# Fitting an antibody to a loop and its flanking helices in CHCHD7

A tyrosine on a loop of human CHCHD7 (coiled-coil-helix-coiled-coil-helix domain-containing protein 7) marked the spot where both chains of an antibody Fv met their target.

Target sequence: MPSVTQRLRDPDINPCLSESDASTRCLDENNYDRERCSTYFLRYKNCRRFWNSIVMQRRKNGVKPFMPTAAERDEILRAVGNMPY

Starting antibody: VH: EVQLVESGAEVKKPGSSVKVSCKASGGTFSSYAISWVRQAPGQGPEWMGVIIPEFGKAKYAQKFQGRVTITADDFAGTVYMELSSLRSEDTAMYYCAREDWSDWLYFDVWGKGTTVTVSS VL: QSVLTQPPSVSAAPGQKVTISCSGSSSNIGSNYVNWYQQLPGTAPKLLIYDNNKRPSGIPDRFSGSKSGTSATLGITGLQTGDEANYYCGTWDRSLYLGVVFGGGTKLTVL

Every verdict on binding here, like every structure, came from computation rather than measurement. Antibody residues carry H: (heavy) or L: (light), target residues have no prefix, and numbering runs sequentially along each chain.

That tyrosine, Y32, lay against H:V50, H:I52, H:K57, H:K59 and L:W92. Nearby, R34 paired with H:E99, while H:W101 rested on helical F41, Y44 and K45. Each mutant was built on, and compared with, the best design so far: the incumbent.

## H:E99→Y

Between H:E99→Y and the incumbent, predicted binding heavily favored the incumbent. The CDR-H3 glutamate had formed a salt bridge with R34, whereas the mutant could not be placed reliably. A bulky, neutral ring was probably a poor substitute for that charge.

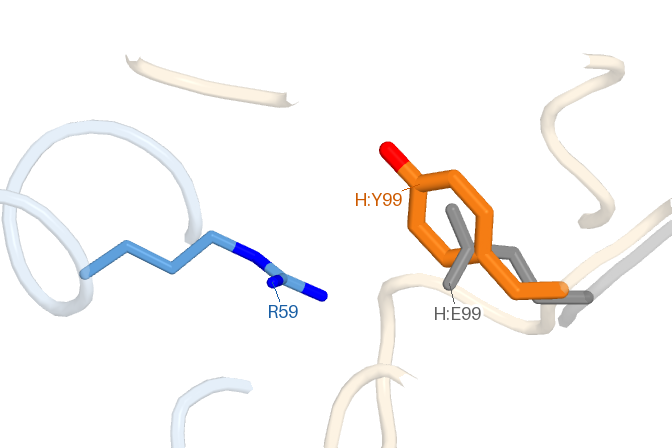
H:E99→Y near R59, with the old binder overlaid on the new pose, the old side chain gray, the new one orange and the target blue. Dashes in these pictures mark polar contacts in a single prediction; the text goes by what most predictions agree on, which may be fewer bonds.

## H:E99→D

Following H:E99→D, the target was predicted to be bound better, and this mutant became the incumbent. Aspartate kept the R34 salt bridge, and L:S95 gained a backbone hydrogen bond to N31. The same charge on a shorter side chain may have let the target loop settle more comfortably.

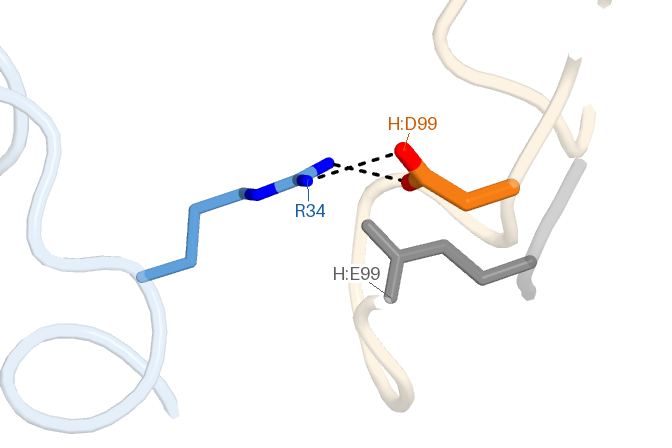
H:E99→D beside R34.

## H:E54→M and H:F55→E

The mutant carrying H:E54→M and H:F55→E was expected to bind far more weakly than the incumbent. In CDR-H2, H:E54 had hydrogen-bonded to Y44 and paired with R48, while H:F55 covered S20, S23, T24, F41 and Y44. No dependable pose emerged. Burying a carboxylate there could be costly, although neither swap was tested alone.

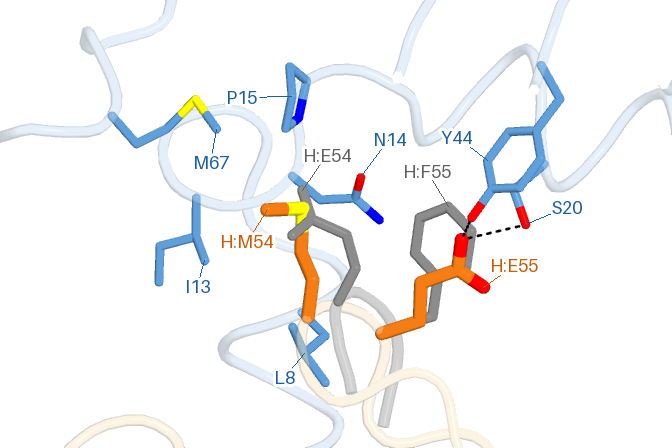
H:E54→M and H:F55→E near L8, S20 and Y44, with the old binder overlaid on the new pose.

## H:F55→Y and H:K59→S

The computed effect of H:F55→Y with H:K59→S on binding was strongly negative, and the pose became uncertain. Tyrosine's hydroxyl may have crowded the phenylalanine's helical patch. Alternatively, serine may have been too short to replace a lysine that hydrogen-bonded to N31 and leaned on Y32.

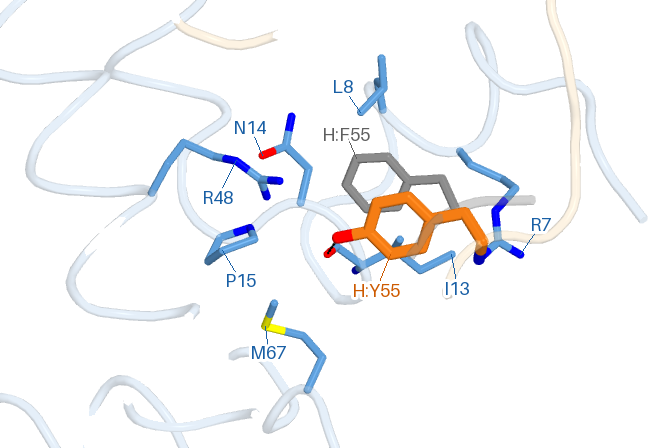
H:F55→Y near L8, I13 and R48, with the old binder overlaid on the new pose.

## H:E54→I and H:L105→Y

With H:E54→I and H:L105→Y, the modelled antibody engaged the target more strongly, and both swaps were kept. Isoleucine stayed against Y44 but gave up the glutamate's hydrogen bond and R48 salt bridge. Tyrosine preserved leucine's packing against R34, adding hydrogen bonds to R34 and the Y32 backbone.

Elsewhere, H:D73 reached V4 and H:W104 met E35, while H:F55 left T24 and F41. The new hydrogen bonds plausibly outweighed the losses, but neither swap could be credited alone.

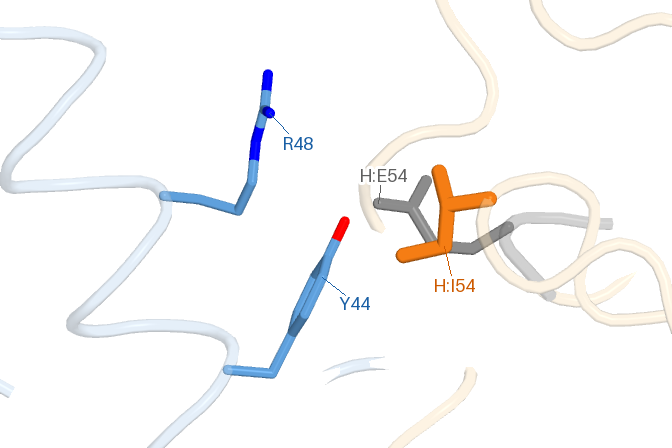
H:E54→I with Y44 and R48.

## H:S102→Y and L:L96→T

In the model, H:S102→Y with L:L96→T made the antibody much less sticky toward the target. Serine had touched F41 and hydrogen-bonded to K45; tyrosine lay across F41, Y44 and K45 without that bond. Threonine traded leucine's packing against N31 for a backbone hydrogen bond.

The antibody shifted, gaining contacts at V4, T5 and L8 while H:I54 left Y44 and H:F55 left S20 and S23. The larger ring may have levered it out of place.

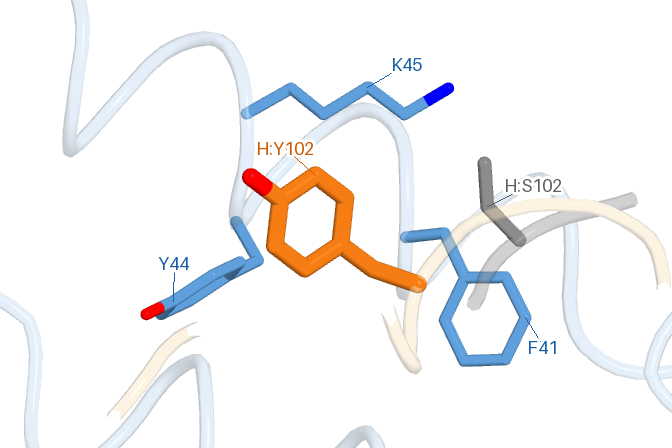
H:S102→Y with F41, Y44 and K45.

## H:D103→R and L:R94→H

H:D103→R with L:R94→H roughly tied the incumbent in predicted binding and was not kept. H:103 bonded to R34 through the backbone with either charge. In CDR-L3, histidine exchanged arginine's salt bridges to D33 and E35 for hydrogen bonds to N31 and D33. Those bonds, and less repulsion from nearby R36, perhaps balanced the loss.

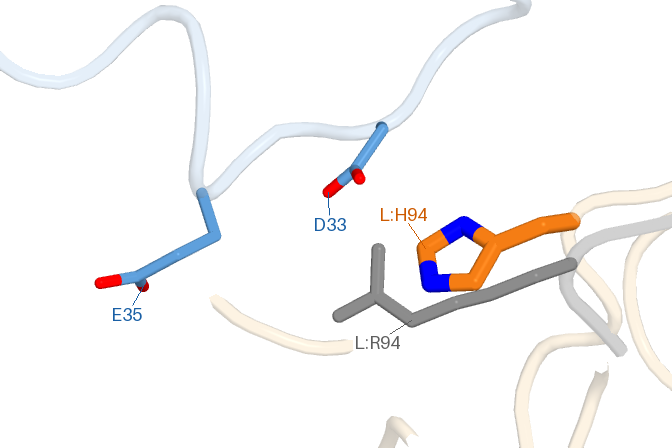
L:R94→H with D33 and E35.

## H:D103→S and L:R94→E

After H:D103→S and L:R94→E, the target was predicted to be held far worse, with no trustworthy pose. Serine could in principle have kept the backbone bond to R34. Suspicion therefore fell, without proof, on glutamate, which put negative charge where arginine had paired with acidic D33 and E35.

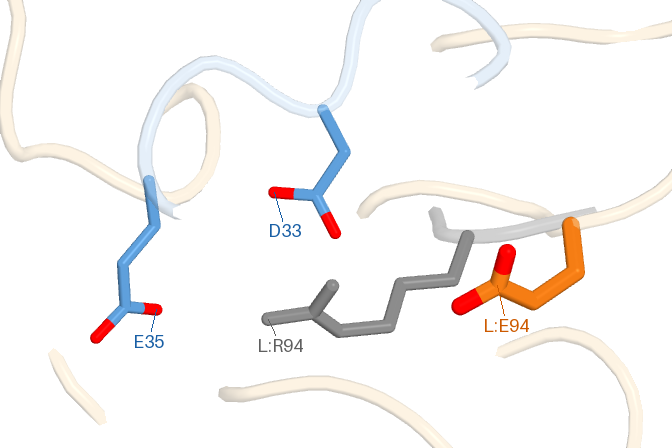
L:R94→E with D33 and E35.

## H:I54→E and L:W92→R

The mutant combining H:I54→E and L:W92→R was expected to show much weaker binding. Isoleucine had rested on Y44 and tryptophan on Y32; their replacements could not be located with confidence. Earlier incumbents had accommodated H:E54, so losing the aromatic surface beside Y32 seemed the likelier cause.

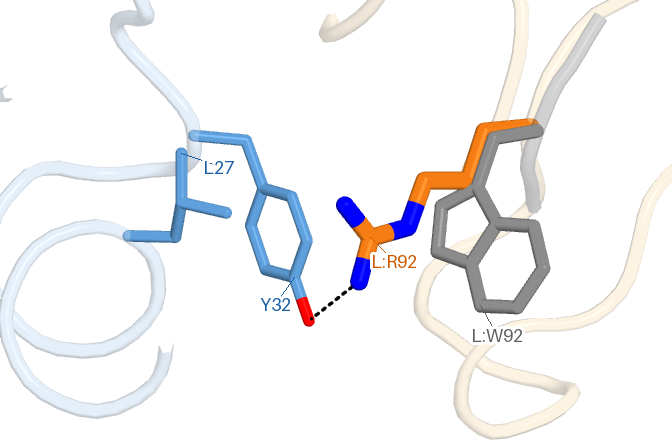
L:W92→R near L27 and Y32, with the old binder overlaid on the new pose.

## H:V50→M and H:D103→K

Together, H:V50→M and H:D103→K had a positive effect on computed binding and were carried forward. Methionine maintained the Y32 contact, lysine maintained the backbone bond to R34, and H:F55 regained T24. Longer, flexible methionine may have fitted Y32 more snugly, but the contacts did not reveal which swap helped.

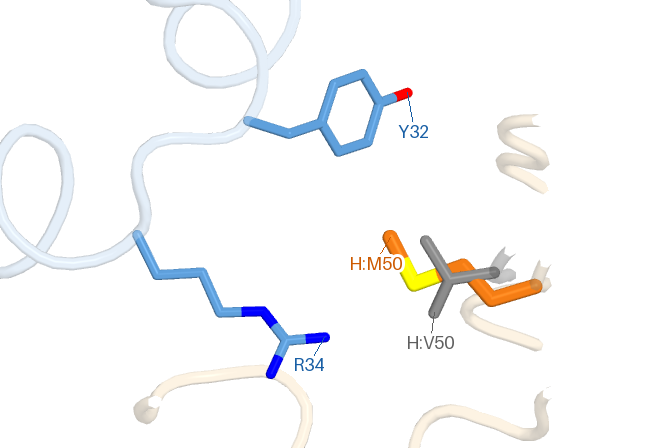
H:V50→M with Y32 and R34.

## H:G56→Y

The H:G56→Y mutant was predicted to engage the target about as strongly as the incumbent, which stayed. Glycine had only grazed L8, whereas tyrosine lay against V4 and L8, and H:W104 gained a backbone bond to R34. Losing the contact of H:F75 with R7 and the bond from L:R94 to N31 may have cancelled these gains.

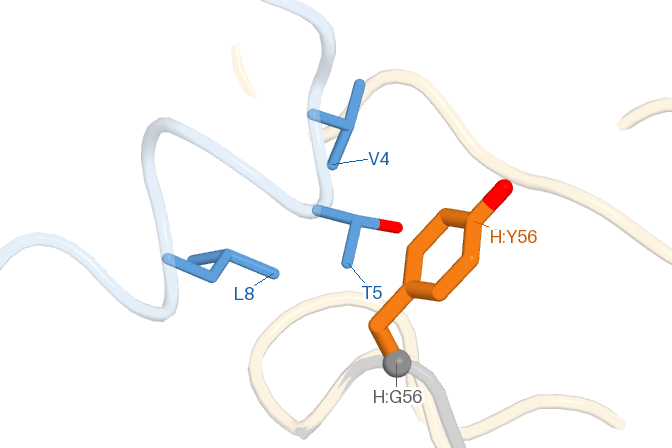
H:G56→Y with V4, T5 and L8.

## L:L98→A

L:L98→A rendered the modelled antibody stickier toward the target, giving a new incumbent. Leucine had made no consistent contact, and alanine merely brushed N31. Meanwhile, L:L96 switched from packing against N31 to a backbone hydrogen bond, and L:R94 lost its own bond there. The benefit was probably indirect, through a resettling of CDR-L3.

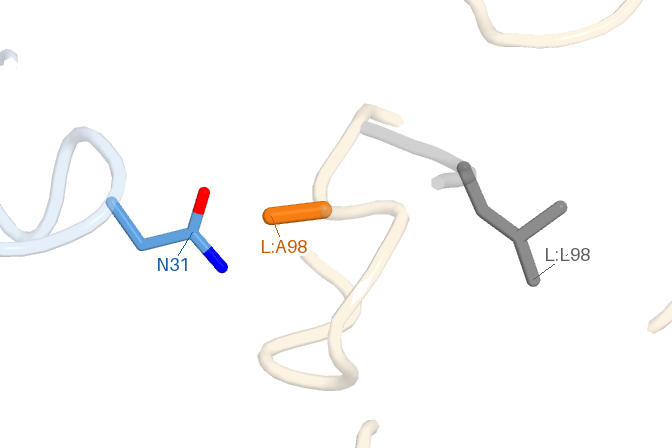
L:L98→A near N31, with the old binder overlaid on the new pose.

## L:L96→E

L:L96→E against the incumbent was about even in predicted binding, so leucine stayed. Glutamate lost the backbone bond and scarcely reached N31. The salt bridges from H:D73 to R7 and L:R94 to D33 also disappeared. The contacts did not explain why this cost so little.

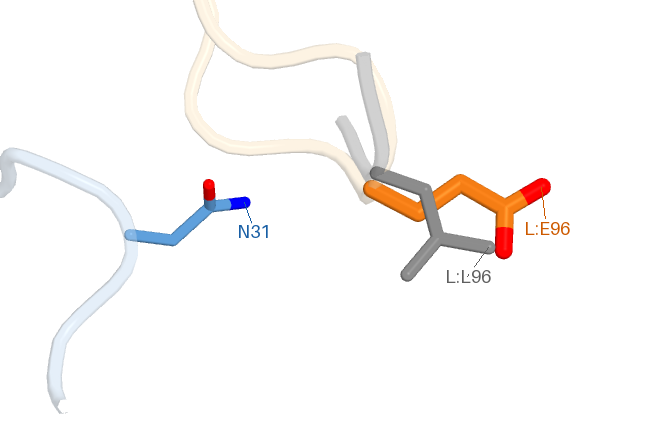
L:L96→E beside N31.

## H:D100→Y

Following H:D100→Y, the target was predicted to be bound about as well as before, and the swap was dropped. Both residues bonded to R34 through the backbone, which probably explained the tolerance for such different side chains. Elsewhere, H:D73 lost its salt bridge to R7.

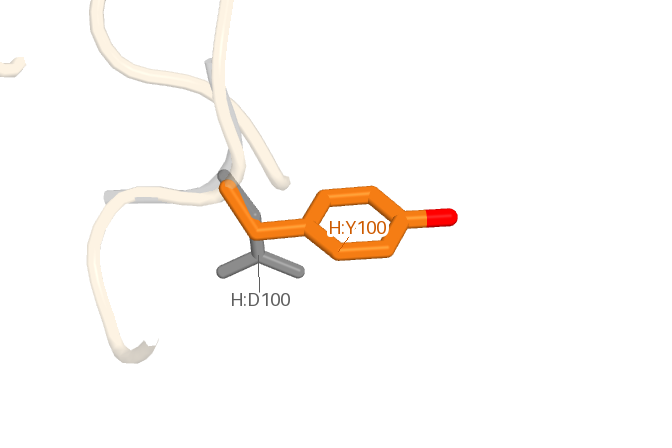
H:D100→Y, with no target residue close enough to draw.

## H:W101→F and H:S102→I

The mutant with H:W101→F and H:S102→I was expected to bind far more weakly and was set aside. Tryptophan had spanned F41, Y44 and K45; the smaller phenylalanine touched R34 and F41. Isoleucine met F41, L42 and K45 but lacked serine's hydroxyl for bonding to K45.

Although H:D100 gained a salt bridge to K45, the backbone bonds from H:100, H:101 and H:103 to R34 vanished. Either swap, or both, may have distorted CDR-H3.

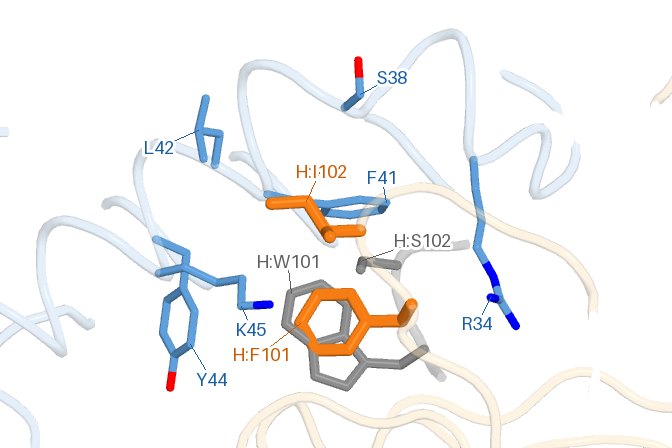
H:W101→F and H:S102→I with R34, F41, L42, Y44 and K45.

## The overall best and what the target wanted

The best design carried H:V50→M, H:E54→I, H:E99→D, H:D103→K, H:L105→Y and L:L98→A. It was predicted to bind far better than the start, with a confidently modelled interface.

Final antibody: VH: EVQLVESGAEVKKPGSSVKVSCKASGGTFSSYAISWVRQAPGQGPEWMGMIIPIFGKAKYAQKFQGRVTITADDFAGTVYMELSSLRSEDTAMYYCARDDWSKWYYFDVWGKGTTVTVSS VL: QSVLTQPPSVSAAPGQKVTISCSGSSSNIGSNYVNWYQQLPGTAPKLLIYDNNKRPSGIPDRFSGSKSGTSATLGITGLQTGDEANYYCGTWDRSLYAGVVFGGGTKLTVL

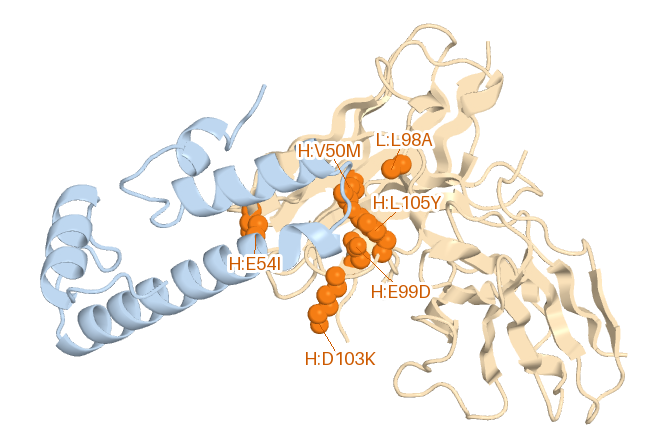
The final complex, with the target pale blue, the antibody pale orange and side chains that differ from the start as orange spheres.

The predictions favored surrounding R34 with a short acid at H:99, backbone bonds from CDR-H3 and a hydrogen-bonding ring at H:105. They favored nonpolar surfaces against Y32, from H:M50 and L:W92, and against the helices, from H:I54, H:F55 and H:W101. The choices at H:50, H:54, H:103 and H:105 were supported only in pairs. Small side chains suited L:98 and H:102, where a hydroxyl reached K45, while arginine or histidine at L:94 suited the acidic stretch around D33.

Extra bulk at H:56 or H:100 brought no predicted gain. The clearest thing to avoid was tyrosine in place of the acid at H:99. Paired swaps also cautioned against acids at H:55 or L:94, arginine at L:92, a hydroxyl on the H:55 ring, bulk at H:102, and smaller side chains at H:59 or H:101.